User: What is the target, and where does the binder sit?

Reply: The target is the Activator of Hsp90 ATPase homolog 1-like protein from Chryseobacterium taklimakanense. The binder, a nanobody, sits on a patch formed mostly by strands and loops, mixing acidic, polar and aromatic residues. All structures and outcomes here are computed predictions, not measurements.

User: The target sequence is: MPLLNFETEINATREKVWDTLWQEESFKAWAPTLNCSYYEGNFQQDSKIYFFGEDRNGMYSFVEKNIPEKEMKFQHLGWINDGEESPQDWENSWETYLLEESSNGTQLKIEVNALDEFADFFSSNYPNMIQKVKELAES

The starting nanobody, numbered sequentially rather than by an antibody scheme, is: QWQLVESGGGLVQAGGSLRLSCTASGFTIRRYIMGWYRQTAGNEREWVAFISPRGKPNYADSVKGRFTISRDNAKNTVYLQMNSLKPEDTAVYYCAAQDIYTFKKSWGQGTPVTVSS

Computed backbone of the complex, before any changes:
């Protein structure tokens, strides 16, 4: 499993960047860069969160950490096919979103411990996603 | 040029067996969730089984213990072994491929299965 990193400095507060990432309306603005249309769930730590493309197909994850304005970490659990969970034995597949204060705003870092079959997806799409998040947070 | 082609359907007596095959051309199934669905006249397609890119199967309750899904990435083919068939299994069976990046589904043309009592 490759460990992938993506980062950018955003001229906005940690609170603004956090809200841009996880509030429903802004999520729906940037998540299509990842072929994701919406989520179901509330990002509560120790709960499941569901990420959908079109219809009721997508993936679901466990929220391992939710430290407001600092860290959101997902452990990926499996697929959703027509609304049905399909749990996978994805040992140690995770991603985390880290926010740190910087002299000009917020440093956003995204670390991904990627399944091999997703490595090209992350490398191809996350640079565009992180730029979209930056644009939204700075508007 | 992208295709999924099912085969192996037909008539069988209750209690019998059939093996369905679905071969992909124009793409490789390695990075797809492969599945089987079935449809009777006037109803929506219902899922039967799917198998992850890594080979983990999942089954509808109505077929557990009787049906087995498998994949052979080298042959670009997914299979459904159907045992202990019942008249209620009569349907058109469709192969599906779900893209793990976009979650969009693509379908084969279907293969009819008839189970006589």
């Amino acid at each position: 499993m490759p460990l992938l990193n993506f980062e950018t400095e955003i001229n906005a507060t940690r609170e603004k960047v956090w809200d841009t990432l996880w509030q429903e309306e802004s999520f729906k603005a940037w998540a299509p860069t990842l072929n994701c249309s919406y989520y179901e769930g509330n990002f509560q730590q120790d709960s499941k969160i569901y990420f959908f493309g079109e219809d009721r197909n997508g993936m679901y994850s466990f929220v391992e950490k939710n430290i407001p304005e600092k860290e959101m970490k997902f452990q990926h659990l499996g697929w959703i096919n027509d609304g049905e969970e399909s749990p996978q034995d994805w040992e140690n597949s995770w991603e985390t979103y880290l926010l740190e204060e910087s002299s000009n705003g917020t440093q956003l870092k995204i670390e991904v411990n990627a399944l091999d079959e997703f490595a090209d997806f992350f490398s191809s799409n996350y640079p565009n996603m992180i730029q979209k998040v930056k644009e939204l947070a700075e508007s | 040029q992208w295709q999924l082609v099912e085969s192996g359907g037909g008539l069988v007596q209750a209690g019998g067996s059939l093996r369905l095959s679905c071969t992909a051309s124009g793409f490789t199934i390695r990075r797809y969730i492969m599945g089987w669905y079935r449809q009777t006249a006037g109803n929506e397609r219902e899922w039967v089984a799917f198998i992850s890119p890594r080979g983990k199967p999942n089954y509808a309750d109505s077929v557990k213990g009787r049906f087995t899904i498998s994949r052979d990435n080298a042959k670009n083919t997914v299979y459904l072994q159907m045992n202990s068939l019942k008249p209620e299994d009569t349907a058109v069976y469709y192969c599906a491929a779900q893209d793990i990046y976009t979650f969009k589904k693509s379908w084969g043309q279907g293969t009819p299965v008839t189970v006589s009592s």

Each round mutates the incumbent, the best design so far. Binder Thr102 in CDR3 rests against target Asn35. Does T102S tighten or loosen the modelled complex?

Reply: Neither; it is about unchanged, so the start remains the incumbent. Serine only grazes Asn35, suggesting that threonine's methyl group adds little.

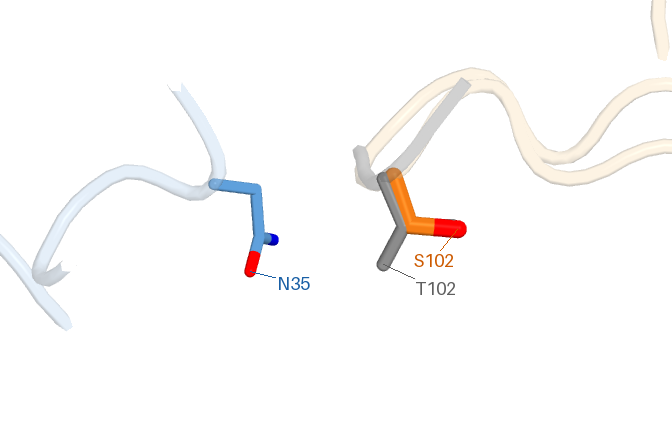
T102S beside target Asn35, with the old side chain gray, the new one orange and the target blue. In every panel, a dashed line is a polar contact in that particular model; a bond that most other predictions lack is treated as absent in the text.

User: Binder Phe50 in CDR2 lies against target Asn81 and Ser86. What is the expected effect of F50Q?

Reply: It is expected to diminish binding. Glutamine hydrogen-bonds to both residues, while binder Gln98 loses contact with target Asn57. The new bonds probably cannot replace the ring's broad packing surface.

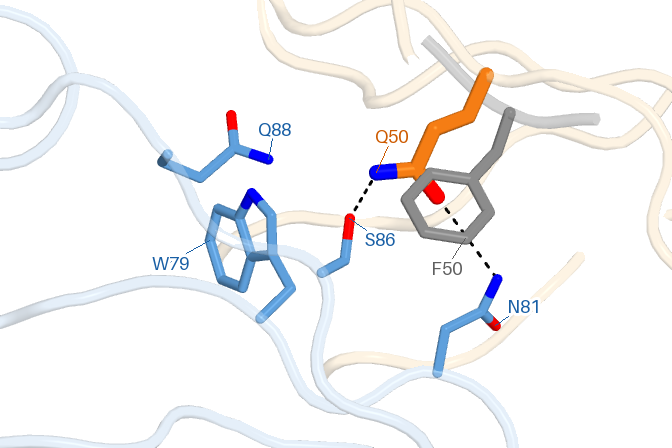
F50Q with target Trp79, Asn81, Ser86 and Gln88.

User: Binder Arg54 in CDR2 forms a salt bridge with target Glu117. How does R54P compare with the incumbent?

Reply: Its predicted affinity falls short, and no reliable pose emerges. Proline removes the charge and may also distort the loop.

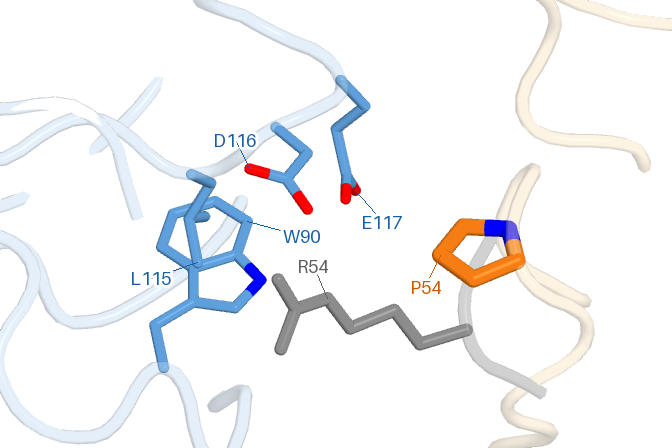
R54P with target Trp90, Leu115, Asp116 and Glu117.

User: Binder Ser52 in CDR2 hydrogen-bonds to target Gln88. Would S52H be preferred?

Reply: No, the incumbent is predicted to bind better. The variant's placement is uncertain, but histidine may be too bulky for the space a hydroxyl occupies.

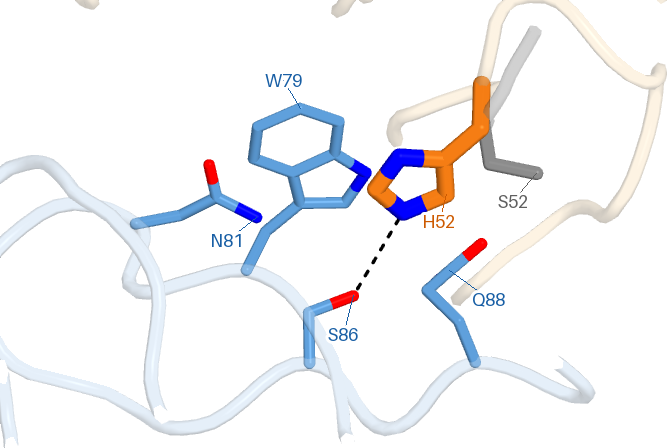
S52H with target Trp79, Asn81, Ser86 and Gln88.

User: In CDR3, binder Tyr101 nestles against target Phe118 and Phe121, hydrogen-bonds to the Glu117 backbone, and bonds to Asn35 through its own backbone. Binder Lys104 grazes target Glu54. Is Y101W+K104R going to bind worse?

Reply: Yes, worse in the prediction. Trp101 keeps the Asn35 bond and both phenylalanines and reaches target Asp120, but loses the Glu117 bond. Arg104 gains a salt bridge with Glu54. Losing tyrosine's hydroxyl may outweigh the gains, though neither mutation is tested alone.

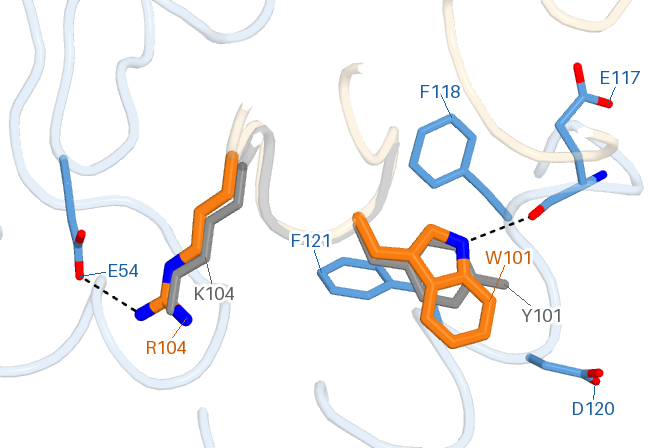
Y101W+K104R with target Glu54, Glu117, Phe118, Asp120 and Phe121.

User: Binder Asn58 in CDR2 only skims target Glu85, Ser86 and Pro87. Does N58K make the binder less effective?

Reply: No, it is predicted to bind more effectively and becomes the incumbent. Lysine forms a salt bridge with target Glu84, hydrogen-bonds to the Glu85 backbone and leans on Ser86, which binder Phe50 stops touching. Its longer reach probably helps it engage this strand.

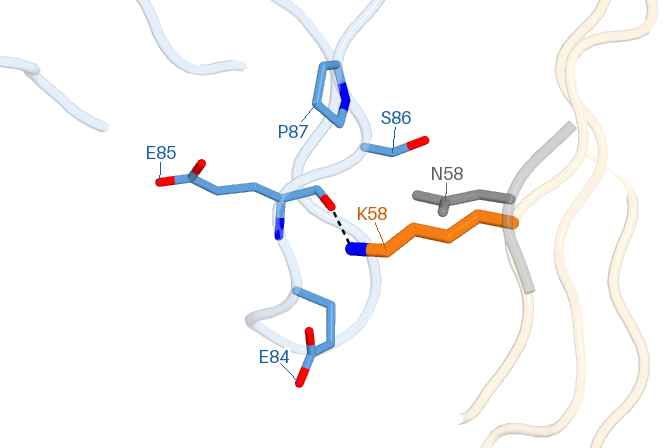
N58K with target Glu84, Glu85, Ser86 and Pro87.

User: Binder Lys58 now holds those contacts, while Arg31 in CDR1 has no consistent partner. Does R31N+K58E tighten or loosen the complex?

Reply: It tightens the modelled complex, and both mutations carry forward. Asn31 brushes target Glu117. Glu58 gives up the Glu84 and Glu85 interactions but still lies against Ser86, now with a hydrogen bond. Positive charge at 58 thus seems dispensable, and Ser86 packing may matter more, but neither mutation can take the credit alone.

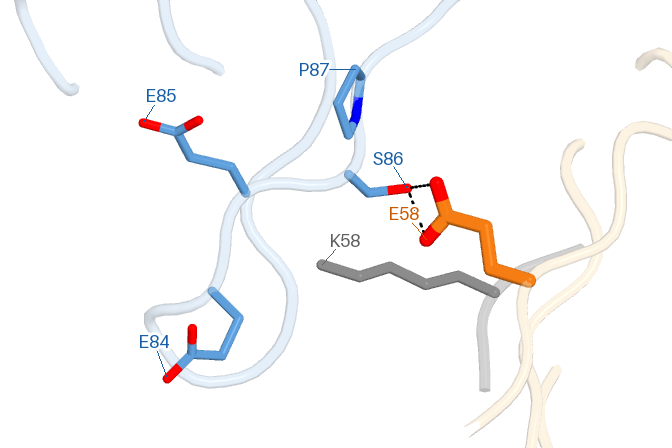
K58E with target Glu84, Glu85, Ser86 and Pro87.

User: Binder Lys105 in CDR3 makes a salt bridge with target Asp82. What should K105T do to binding?

Reply: It is expected to diminish binding greatly, and it gives no dependable pose. Short, neutral threonine cannot supply that charge pairing, which is a plausible cause.

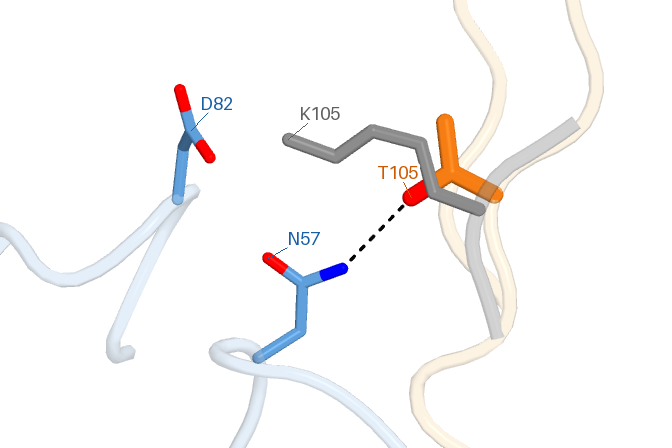
K105T with target Asn57 and Asp82.

User: Binder Lys56 in CDR2 hydrogen-bonds to the backbone of target Pro87. How does K56I compare in affinity?

Reply: It is predicted to outperform the incumbent, and replaces it. Isoleucine settles against target Gln88 and Asp89. Binder Ile33 gains contact with target Asn81 and binder Trp47 with target Glu84, while binder Ser52 regains its Gln88 bond. Binder Glu58 loses its Ser86 hydrogen bond, and binder Phe103 leaves target Met59. A compact, branched side chain may seat CDR2 better.

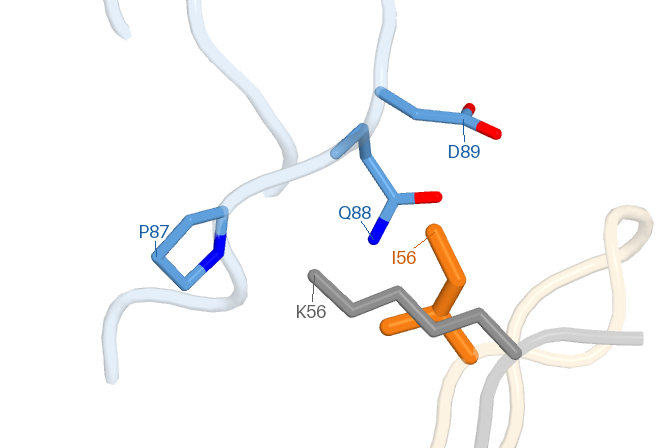
K56I with target Pro87, Gln88 and Asp89.

User: Binder Ser52 bonds to target Gln88, and binder Tyr101 still engages target Asn35, Glu117, Phe118 and Phe121. Would S52I+Y101K be preferred?

Reply: No, the incumbent is predicted to bind far better. The variant cannot be placed reliably. Removing the serine hydroxyl or the aromatic ring could each be costly, and this round cannot separate them.

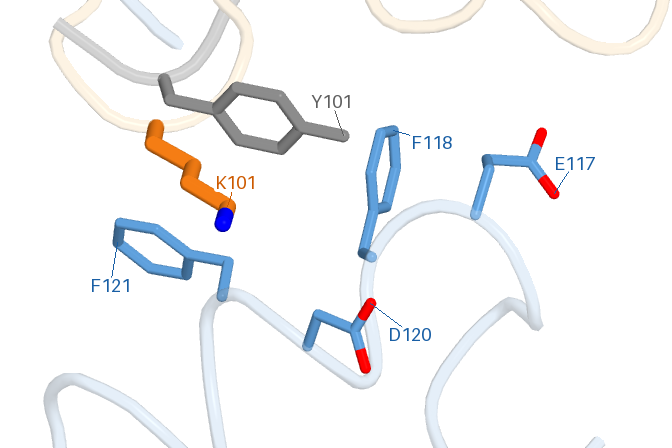
Y101K with target Glu117, Phe118, Asp120 and Phe121.

User: Binder Phe103 in CDR3 presses on target Asn57, Gly58 and Trp79. Is F103H going to bind worse?

Reply: Yes, far worse by prediction, with no trustworthy pose. Histidine's smaller, more polar ring probably covers Trp79 and the neighboring loop poorly.

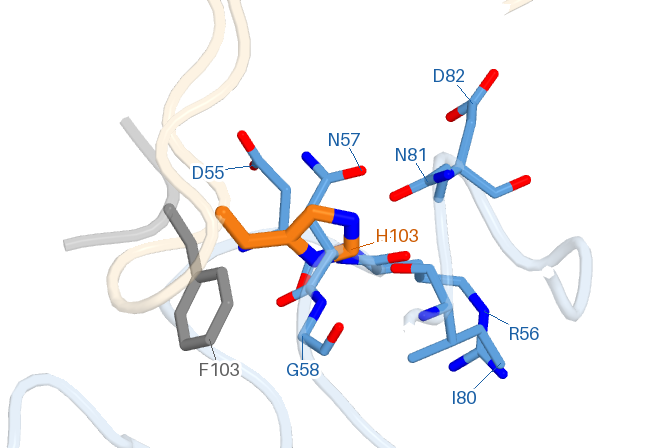
F103H laid onto the incumbent's pose, with target residues including Asn57, Gly58 and Asn81.

User: Binder Thr102 now makes only glancing contact with target Asn35. Does T102Q render the binder less effective?

Reply: Yes, its computed binding is much weaker, and its pose is unresolved. So light a contact does not explain the drop. Since serine is tolerated in the starting design, the loop may have room only for a small residue.

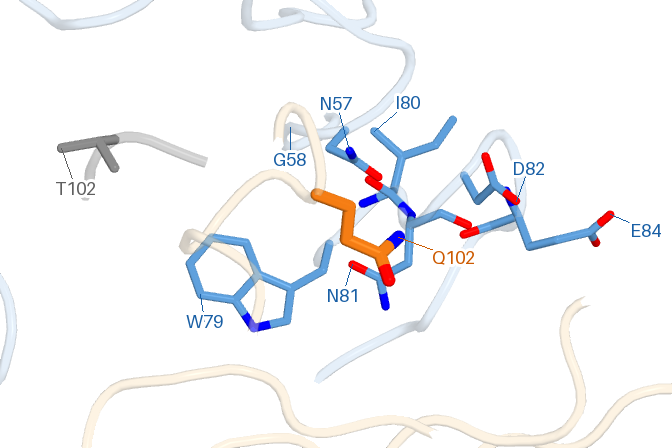
T102Q laid onto the incumbent's pose, with target residues including Asn57, Trp79 and Asp82.

User: Binder Ile56 rests on target Gln88 and Asp89. Does I56M tighten or loosen the complex?

Reply: It loosens the modelled complex greatly. Methionine touches the same residues, binder Gln98 gains a hydrogen bond to target Asn81, and binder Arg54 loses its packing against target Trp90. Shape may matter more than hydrophobicity, though these contacts hardly explain so large a loss.

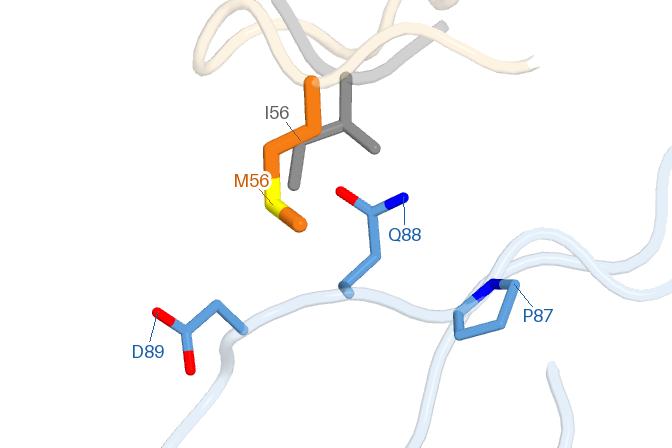
I56M with target Pro87, Gln88 and Asp89.

User: Starting again from Ile56 against target Gln88 and Asp89, what is the expected effect of I56Q?

Reply: It is expected to diminish binding. Glutamine lies against Gln88 and hydrogen-bonds to the target backbone at Pro87 and Asp89. Binder Glu58, Gln98 and Phe103 gain contacts, but Ile33 and Trp47 lose those that came with isoleucine, and Arg54 loses a salt bridge with target Asp89. Like lysine and methionine, flexible glutamine may position the loop less well than isoleucine.

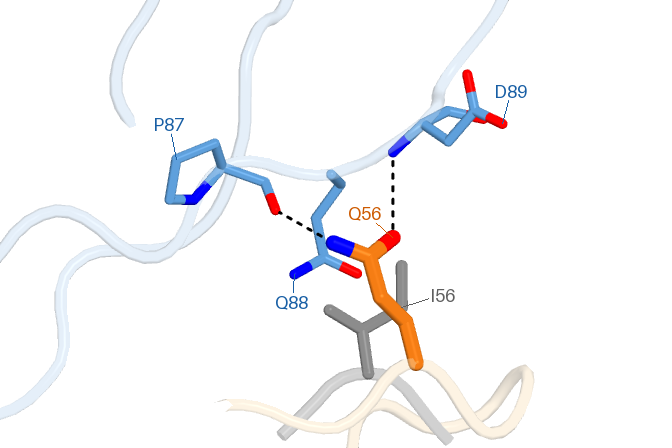
I56Q with target Pro87, Gln88 and Asp89.

User: Binder Ser52 still hydrogen-bonds to target Gln88. How does S52G compare with the incumbent?

Reply: It falls short in predicted affinity. Glycine makes no lasting target contact, although binder Phe103 regains target Met59. Together with the bulkier replacements, this suggests that position 52 needs both small size and a hydrogen bond.

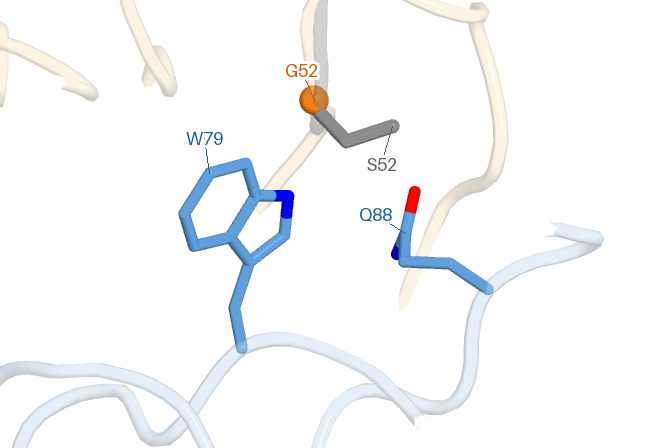
S52G with target Trp79 and Gln88.

User: Which design ranks best overall?

Reply: R31N+K56I+N58E, which is predicted to bind far better than the start and has a confidently modelled interface. Its sequence is: QWQLVESGGGLVQAGGSLRLSCTASGFTIRNYIMGWYRQTAGNEREWVAFISPRGIPEYADSVKGRFTISRDNAKNTVYLQMNSLKPEDTAVYYCAAQDIYTFKKSWGQGTPVTVSS

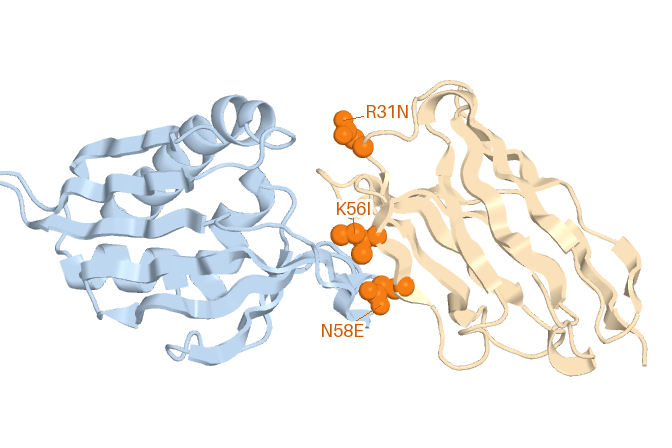
The whole final complex, with the target pale blue, the binder pale orange and the side chains changed by R31N+K56I+N58E as orange spheres.

User: What does this target want from a binder?

Reply: The predictions favor hydrophobic cover for its aromatic residues: binder Ile33, Ile100 and Phe103 on target Trp79, and binder Tyr101 on target Phe118 and Phe121, with a hydrogen bond to the Glu117 backbone.

In CDR2, they favor an aromatic ring at 50, a small hydroxyl at 52 for target Gln88, arginine at 54 for target Asp89 and Glu117, branched isoleucine at 56, and a side chain at 58 that reaches target Ser86. In CDR3, they favor a small residue at 102 and keeping Lys105, although its salt bridge is not seen in the final model.

They disfavor proline at 54, glycine or bulk at 52, long flexible side chains at 56 or 102, and polar replacements for Phe50 or Phe103.